The target is an AraC family transcriptional regulator from Alphaproteobacteria, possibly a single domain of it.

Target sequence: MRAKETVESGSQPISFIDRLTSAEGFSALFREGMTLVEEAAAYLDGQGREESKALPRAASLAYAAESMRLTTRLMQIASWLLLQRAVNHGEMTRSQAASERHRVKLSQQDLASNPEVFEALPEKLRHLSIHSMRLQARVIHLDQLIHAPAGHSSQRPSPVGQQIARLRDAFSAGV

Starting minibinder sequence: TLEKYRKFAKANERVQERLERGDDDDVDDFIQGLKDEKELGVFYRILKIFYRKAKEARKRRRR

Predicted complex (target, then binder):
Amino acid sequence: MRAKETVESGSQPISFIDRLTSAEGFSALFREGMTLVEEAAAYLDGQGREESKALPRAASLAYAAESMRLTTRLMQIASWLLLQRAVNHGEMTRSQAASERHRVKLSQQDLASNPEVFEALPEKLRHLSIHSMRLQARVIHLDQLIHAPAGHSSQRPSPVGQQIARLRDAFSAGV
Amino acid sequence: TLEKYRKFAKANERVQERLERGDDDDVDDFIQGLKDEKELGVFYRILKIFYRKAKEARKRRRR
Repeated sequence: MRAKETVESGSQPISFIDRLTSAEGFSALFREGMTLVEEAAAYLDGQGREESKALPRAASLAYAAESMRLTTRLMQIASWLLLQRAVNHGEMTRSQAASERHRVKLSQQDLASNPEVFEALPEKLRHLSIHSMRLQARVIHLDQLIHAPAGHSSQRPSPVGQQIARLRDAFSAGV
Repeated sequence: TLEKYRKFAKANERVQERLERGDDDDVDDFIQGLKDEKELGVFYRILKIFYRKAKEARKRRRR
């Protein structure tokens, strides 16, 4: 009865990584990035300007530093999203994309603000910064999964590791 | 979509080169002229904010 209905393996839906690399998963990530950029731009052009003016000098300098890190991070994310979309649509070869990927510089920024200084920043700036850092980490992780060699994962060569490698190849072919 | 990537990458590169050299004559006009209807408009906006902040930081260092 229930023993005949094995629910495992061969019938599993697309894995978490497959969802992130699928057309639907990528579109959701792209929308999230665009929304975050919109929110940050609106804040930095509007309310953020007034809040910055109201800060004491030391806090104003910290605000300037953090807002600069935020905008830099978002530009890197935006560049990656546009590049990866072109790759996903087959508009670039893997060789061309590899060259352009180097230029995008998905580098982790050093957090210059210590926790005490960061907590003194305006609430909206803190929320945007944290969201952007989380998004950048997801983008960096996804980028590594898409473009890393098959044996690069921390996993030993295993059936699971081999399946992940096959999925990366399928994604790179634009499926 | 490749065209959109190339447009944004070009704008970004032009801004970065300008900030390194410290001359902002034609980049200000270039930045003000950046427009696009949807996606690129959103991304151009954050690039414009970046440029503004970088210019402000540079002025502080000159003094």

All structures and effects on binding described here were computed by a predictive model, not measured.

The first variant was Y5E+F43M. In the binder's first helix, Y5 packed against target L82 and L83 and hydrogen-bonded to target E100. In its third helix, F43 lay against target F30, M34, V37, A78 and L82. Predicted affinity fell sharply, and the model found no reliable placement for the binder. A glutamate may have been repelled by E100, and methionine may have filled the nonpolar patch less well than a ring.

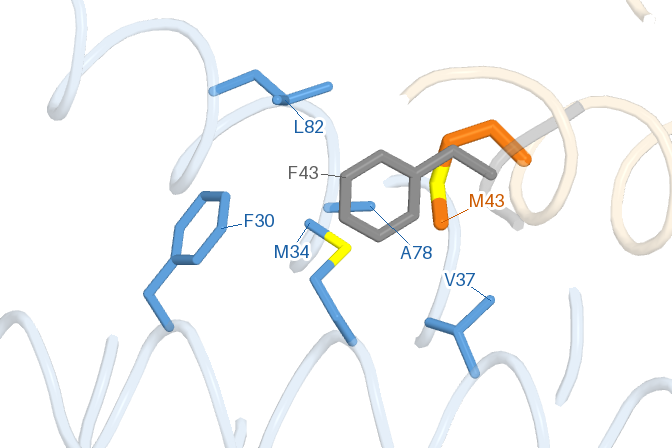
F43M beside target F30, M34, V37, A78 and L82, with the old side chain in gray, the new one in orange and target residues in blue. Each close-up shows one of several predicted models, with close polar atoms joined by dashes; only those that persist from model to model count as bonds in the text.

Y5W+Q16A+R52A changed the same tyrosine, a glutamine that grazed target M75, and an arginine that formed a salt bridge with target D45 while lying near target R49. The combination was predicted to be very damaging, and the binding mode became uncertain. Tryptophan is aromatic but bulkier than tyrosine and lacks its hydroxyl. Either that or the removal of the salt-bridging arginine could have been responsible.

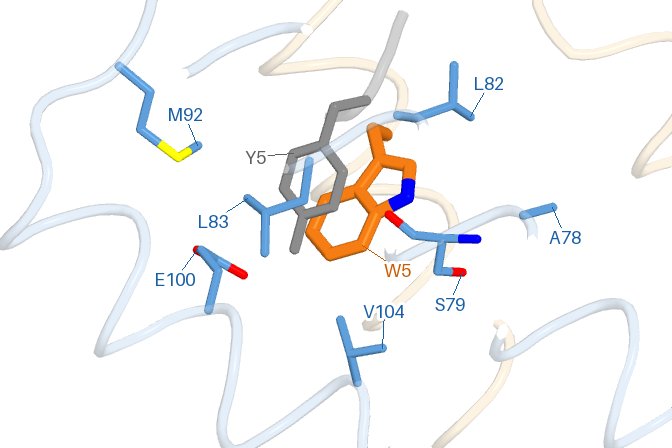
Y5W with target residues including L82, L83 and E100.

In Q16E+E39F+R60K, the central position was binder E39, which rested on target F30 and M34 and paired with target R85. Binder Q16 and R60 only brushed target M75 and A64, respectively. This variant came out far behind in the prediction, without a dependable bound structure. Phenylalanine cannot supply the charge that paired with R85, a plausible cause given how little the other two positions touched.

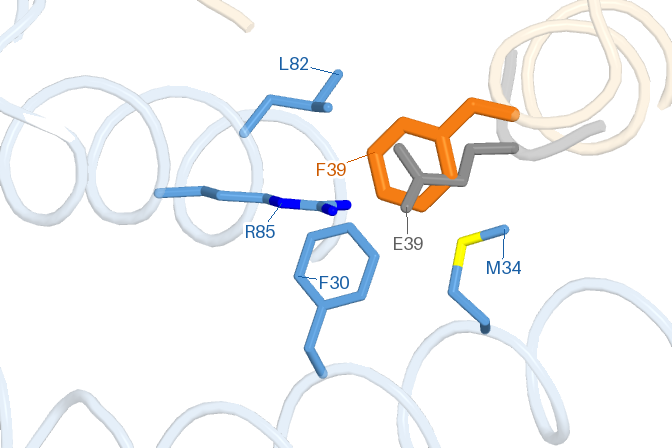
E39F with target F30, M34, L82 and R85.

F8W+E39Y replaced that glutamate again, along with a first-helix phenylalanine that sat on target A78, S79 and L82. It was a poorer predicted binder. W8 kept the old contacts, reached target M75 and hydrogen-bonded to S79, whereas Y39 retained only M34. Losing F30 and the R85 salt bridge probably outweighed anything the larger ring added.

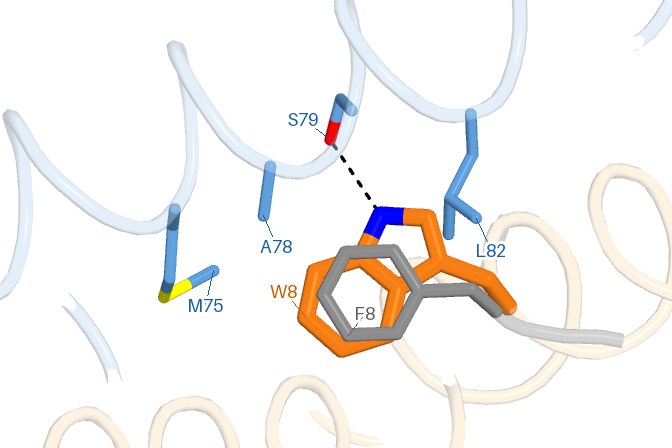
F8W against target M75, A78, S79 and L82.

T1R+I46D altered the binder's N-terminal threonine, which touched target R85 and hydrogen-bonded to target E91, and a third-helix isoleucine nestled among target V37, A41, T71 and L74. The pair was predicted to destabilize the complex severely, and no trustworthy arrangement emerged. Burying an aspartate among largely nonpolar side chains is usually costly, and the new arginine may also have been repelled by R85.

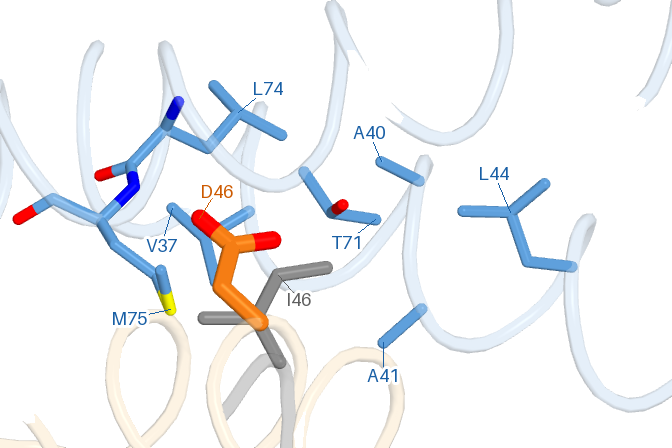
I46D, overlaid on the earlier design's pose, with target residues including V37, A41, T71 and L74.

Y5M+F50S exchanged two of the binder's aromatic residues, the tyrosine by target L82, L83 and E100 and a phenylalanine covering target M68 and M75. Predicted affinity dropped steeply, leaving the binder's position unresolved. Methionine cannot reproduce the hydroxyl's bond to E100, and serine is probably too small and polar to cover the target's methionines.

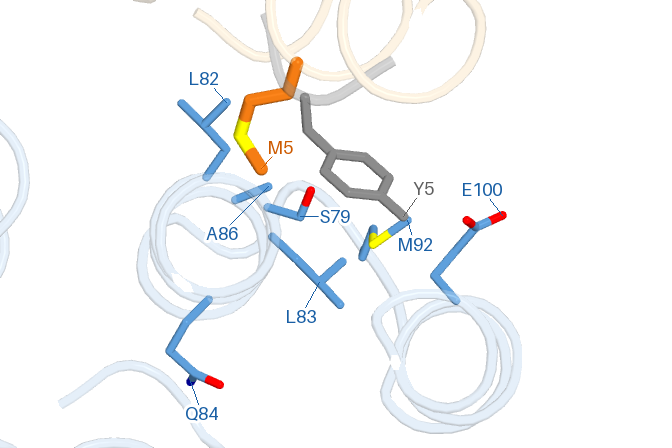
Y5M, overlaid on the earlier design's pose, with target residues including L82, L83 and E100.

Y5R+F43Y placed an arginine at the binder position facing target E100 and added a hydroxyl to the ring lying between target F30, M34, V37, A78 and L82. The result was a much poorer predicted binder with no convincing docked structure. Arginine could in principle pair with E100, but it may have packed less well on the nearby leucines. The added hydroxyl may also have lacked a partner in its nonpolar surroundings.

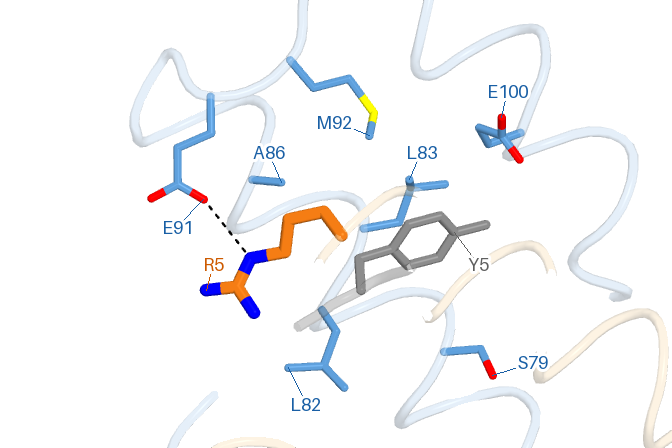
Y5R with target residues including L82, L83 and E100.

L2I+E13V+F43I introduced three β-branched side chains. Binder L2 had contacted target A86, E91 and M92, binder E13 had formed a salt bridge with target R103, and F43 had occupied the patch around target M34 and L82. The prediction put this variant far behind and could not settle where it bound. Nonpolar character alone may not have sufficed at position 43, though changes in helix stability or at the other sites could also have mattered.

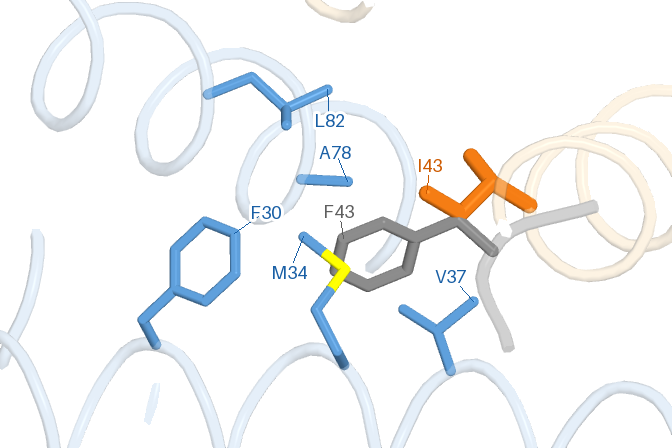
F43I with target F30, M34, V37, A78 and L82.

K4E+Y5L+E39G reversed the charge of a binder lysine close to target R85. It also replaced the tyrosine bonded to target E100 and the glutamate paired with R85. Together these were predicted to be highly damaging, and the modelled complex was unreliable. Any benefit from relieving the repulsion at position 4 may have been swamped by losing the tyrosine and putting a flexible glycine into the third helix.

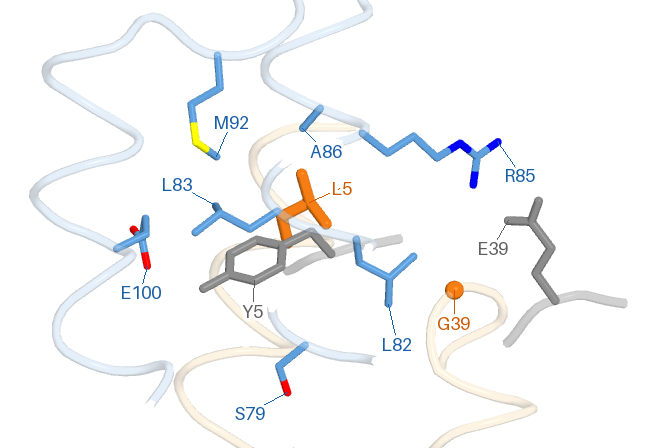
Y5L and E39G with target residues including L82, L83, R85 and E100.

K4R+E39K+F43L kept the positive charge near target R85, made that residue's glutamate partner positive too, and shrank the binder side chain spanning target F30 to L82. Predicted affinity fell. R4 remained beside the like charge, K39 made no lasting contact, and L43 held only target M34 and L82. Binder V42 also lost M34, and I46 lost target L74. Poorer charge matching and thinner packing probably both contributed.

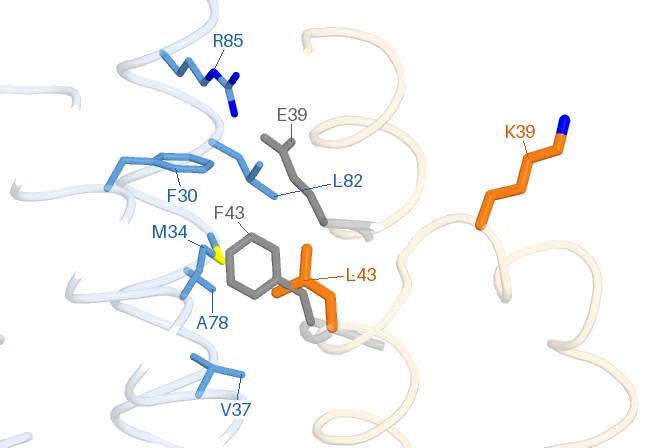
F43L and E39K with target F30, M34, V37, A78, L82 and R85.

L40V+I46Y changed a binder leucine that just reached target L82 and the isoleucine enclosed by target V37, A41, T71 and L74. A large destabilization of the complex was predicted, with no credible binding geometry. Tyrosine may have been too large for a site that suited isoleucine, although the valine's effect could not be separated.

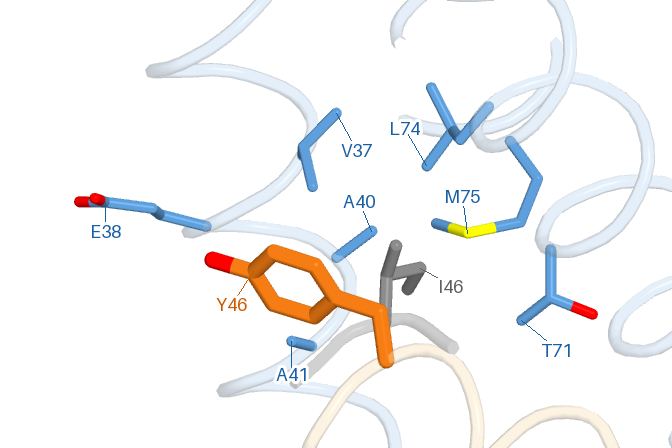
I46Y with target residues including V37, A41, T71 and L74.

E39S+L40E moved a negative charge one residue along the binder, from the position touching target F30, M34 and R85 to the one skimming target L82. It came out behind in the prediction. E40 took over the salt bridge with R85, but S39 made only glancing contact with M34. This suggested that E39 was useful for its packing as well as its charge, or that its position suited the salt bridge better.

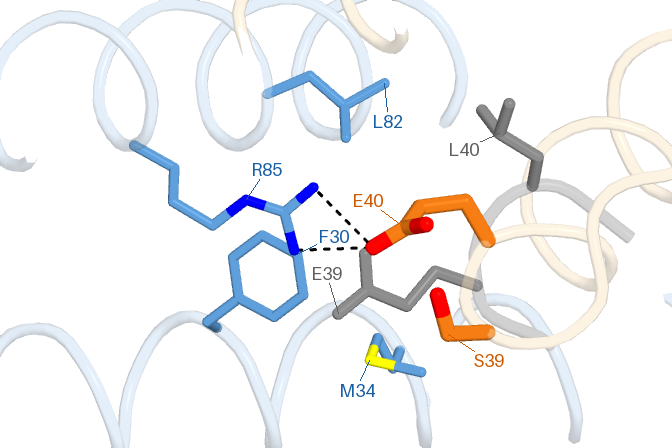
E39S and L40E with target F30, M34, L82 and R85.

F8H+Q16F+F50L replaced the binder rings resting on target A78, S79 and L82 and on target M68 and M75, and added a ring at position 16, on the fringe of M75. Predicted affinity was far lower, and the model had little confidence in any placement. Histidine is more polar than phenylalanine and leucine is smaller, so both packing sites may have weakened.

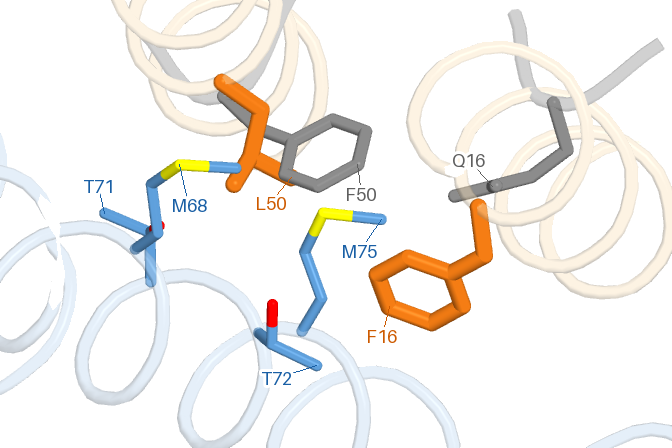
F50L and Q16F with target M68, T71, T72 and M75.

F43E+I49E put glutamates in place of the binder's ring by target M34 and L82 and an isoleucine that touched target A41, L44 and D45. The mutations were predicted to be severely damaging and gave no well-defined complex. E43 would have faced a nonpolar surface and E49 a like charge on D45, both likely penalties.

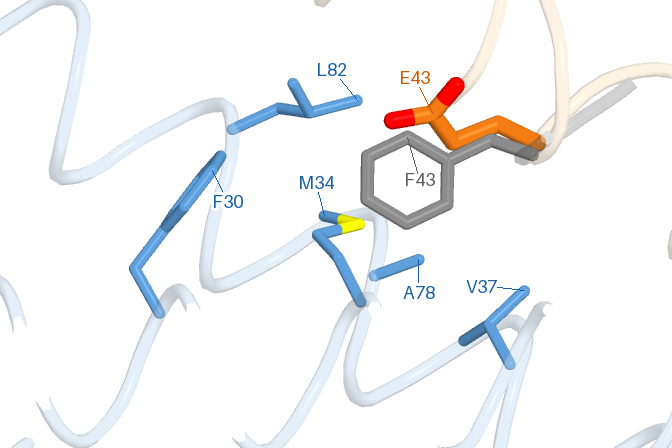
F43E with target F30, M34, V37, A78 and L82.

T1S+V27A trimmed the binder's terminal threonine, next to target R85 and E91, and a loop valine with no persistent target contact. Predicted affinity rose, and this became the best design so far. S1 kept the bonds to E91, added hydrogen bonds to target R85 and H89, and touched target A86, while A27 stayed off the interface. The smaller serine may have fitted more closely among these polar groups, though an indirect effect of V27A remained possible.

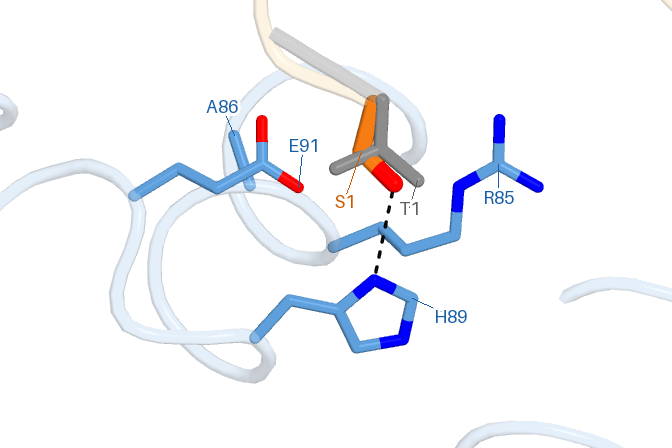
T1S with target R85, A86, H89 and E91.

On that new background, S1D+K4R+F43Q changed the serine bonded to target R85, H89 and E91, the lysine near R85, and the ring on the nonpolar patch around target M34. It was a far poorer predicted binder than the best design so far. D1 formed a salt bridge with R85 but sat near the like charge of E91, and R4 touched target L82. Q43 kept only L82, binder E39 lost target F30 and M34, and binder L2 lost target A86, although I46 gained target M75. The lost packing around position 43 was a likely cause, consistent with every earlier replacement there.

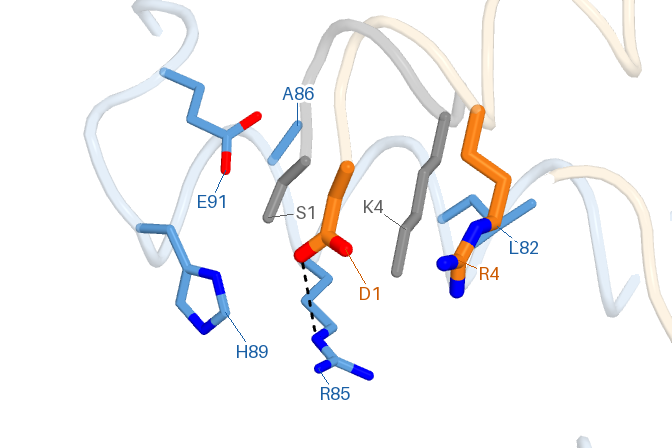
S1D and K4R with target L82, R85, A86, H89 and E91.

E13Q+L19Y neutralized the binder glutamate paired with target R103 and enlarged a first-helix leucine that had no regular target contact. The pair was predicted to be tolerated, with about the same affinity, and was not carried forward. Neither new residue engaged the target consistently. The R103 salt bridge therefore seemed to contribute little, unless the tyrosine offset its loss.

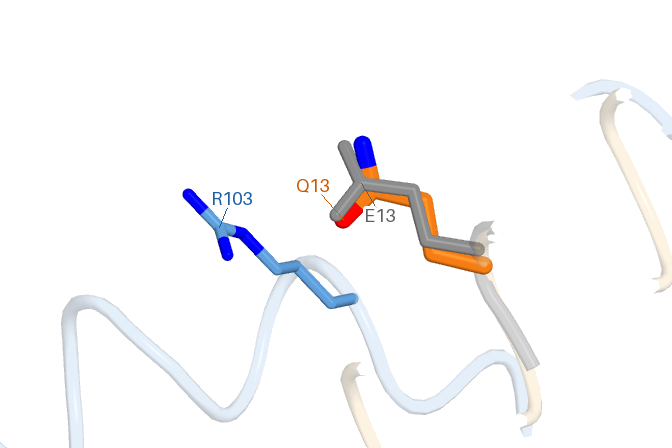
E13Q with target R103.

R45Y+R52Y replaced two third-helix arginines that both formed salt bridges with target D45, the first also packing on target A41. Predicted affinity fell a long way below that of the best design so far. Y45 only grazed A41, and Y52 made no sustained contact. Binder K48 picked up D45, and N12 and I46 reached target M75, but S1 lost a hydrogen bond to target E91 and E39 lost target F30 and M34. The arginines may have helped hold the whole binder in register.

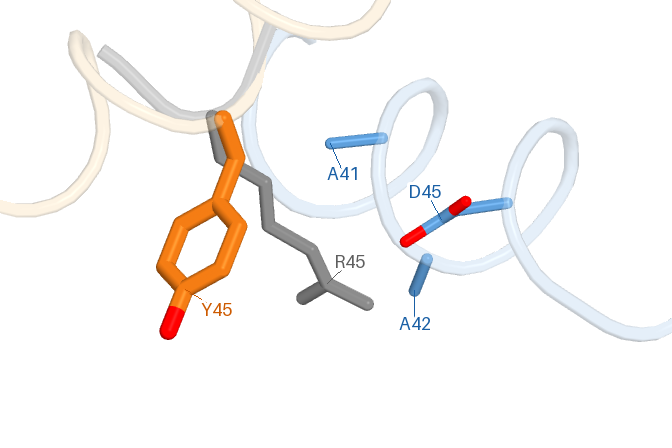
R45Y with target A41, A42 and D45.

K4E+I49V+K53L changed the binder lysine near target R85, the isoleucine on target A41, L44 and D45, and a lysine that touched L44 and hydrogen-bonded to target S67. The combination was predicted to be advantageous and was carried forward. E4 formed a salt bridge with R85, V49 kept A41 and L44, and L53 packed on S67 and target M68. Binder R45 gained target A42 and F50 gained target T71, while S1 gave up some of its contacts. Turning repulsion into attraction and adding nonpolar packing were both plausible reasons. No mutation was isolated, and K4E had fared badly in the prediction alongside Y5L+E39G.

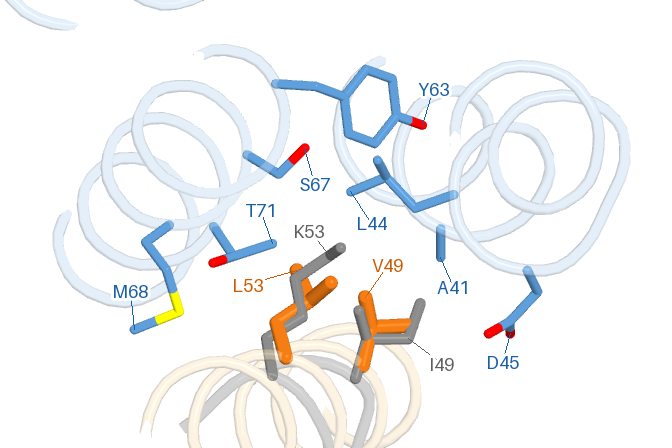
K53L and I49V with target residues including A41, L44, S67 and M68.

That variant was the best design overall and carried T1S+K4E+V27A+I49V+K53L. It came out far ahead of the starting design in the prediction, with a confidently modelled interface.

Final sequence: SLEEYRKFAKANERVQERLERGDDDDADDFIQGLKDEKELGVFYRILKVFYRLAKEARKRRRR

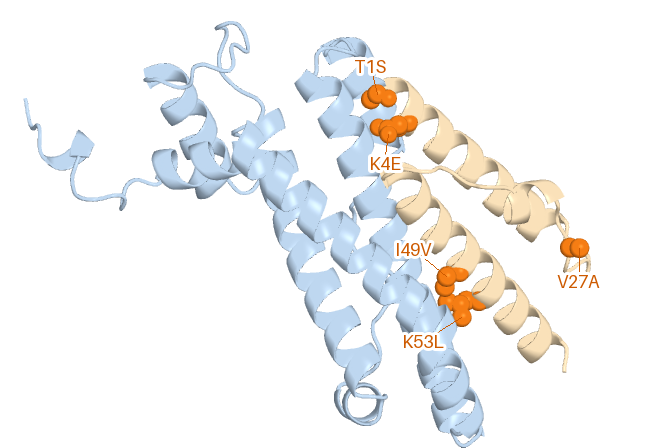
The final complex, with the target in pale blue, the binder in pale orange and side chains that differ from the start as orange spheres.

The predictions favored a binder that covered the target's nonpolar helical surface with closely fitted side chains. Binder Y5 combined packing on target L82 and L83 with a hydrogen bond to E100, and F43 spanned target F30, M34, V37, A78 and L82. Binder I46 fitted among target V37, A41, T71 and L74, while F8 covered target A78, S79 and L82, and F50 covered target M68 and M75. Every variant altering one of these five was a poorer predicted binder, although each also carried other mutations.

Around that core, the predictions favored glutamates at binder positions 4 and 39 facing target R85, and arginines at 45 and 52 facing target D45. Serine at position 1, valine at 49 and leucine at 53 belonged to the favored combinations, while the salt bridge to target R103 appeared dispensable. The predictions argued against charged or polar groups in the nonpolar core, resizing its side chains, placing positive charge beside target R85, and trading the salt-bridging residues at 39, 45 and 52 for aromatic rings.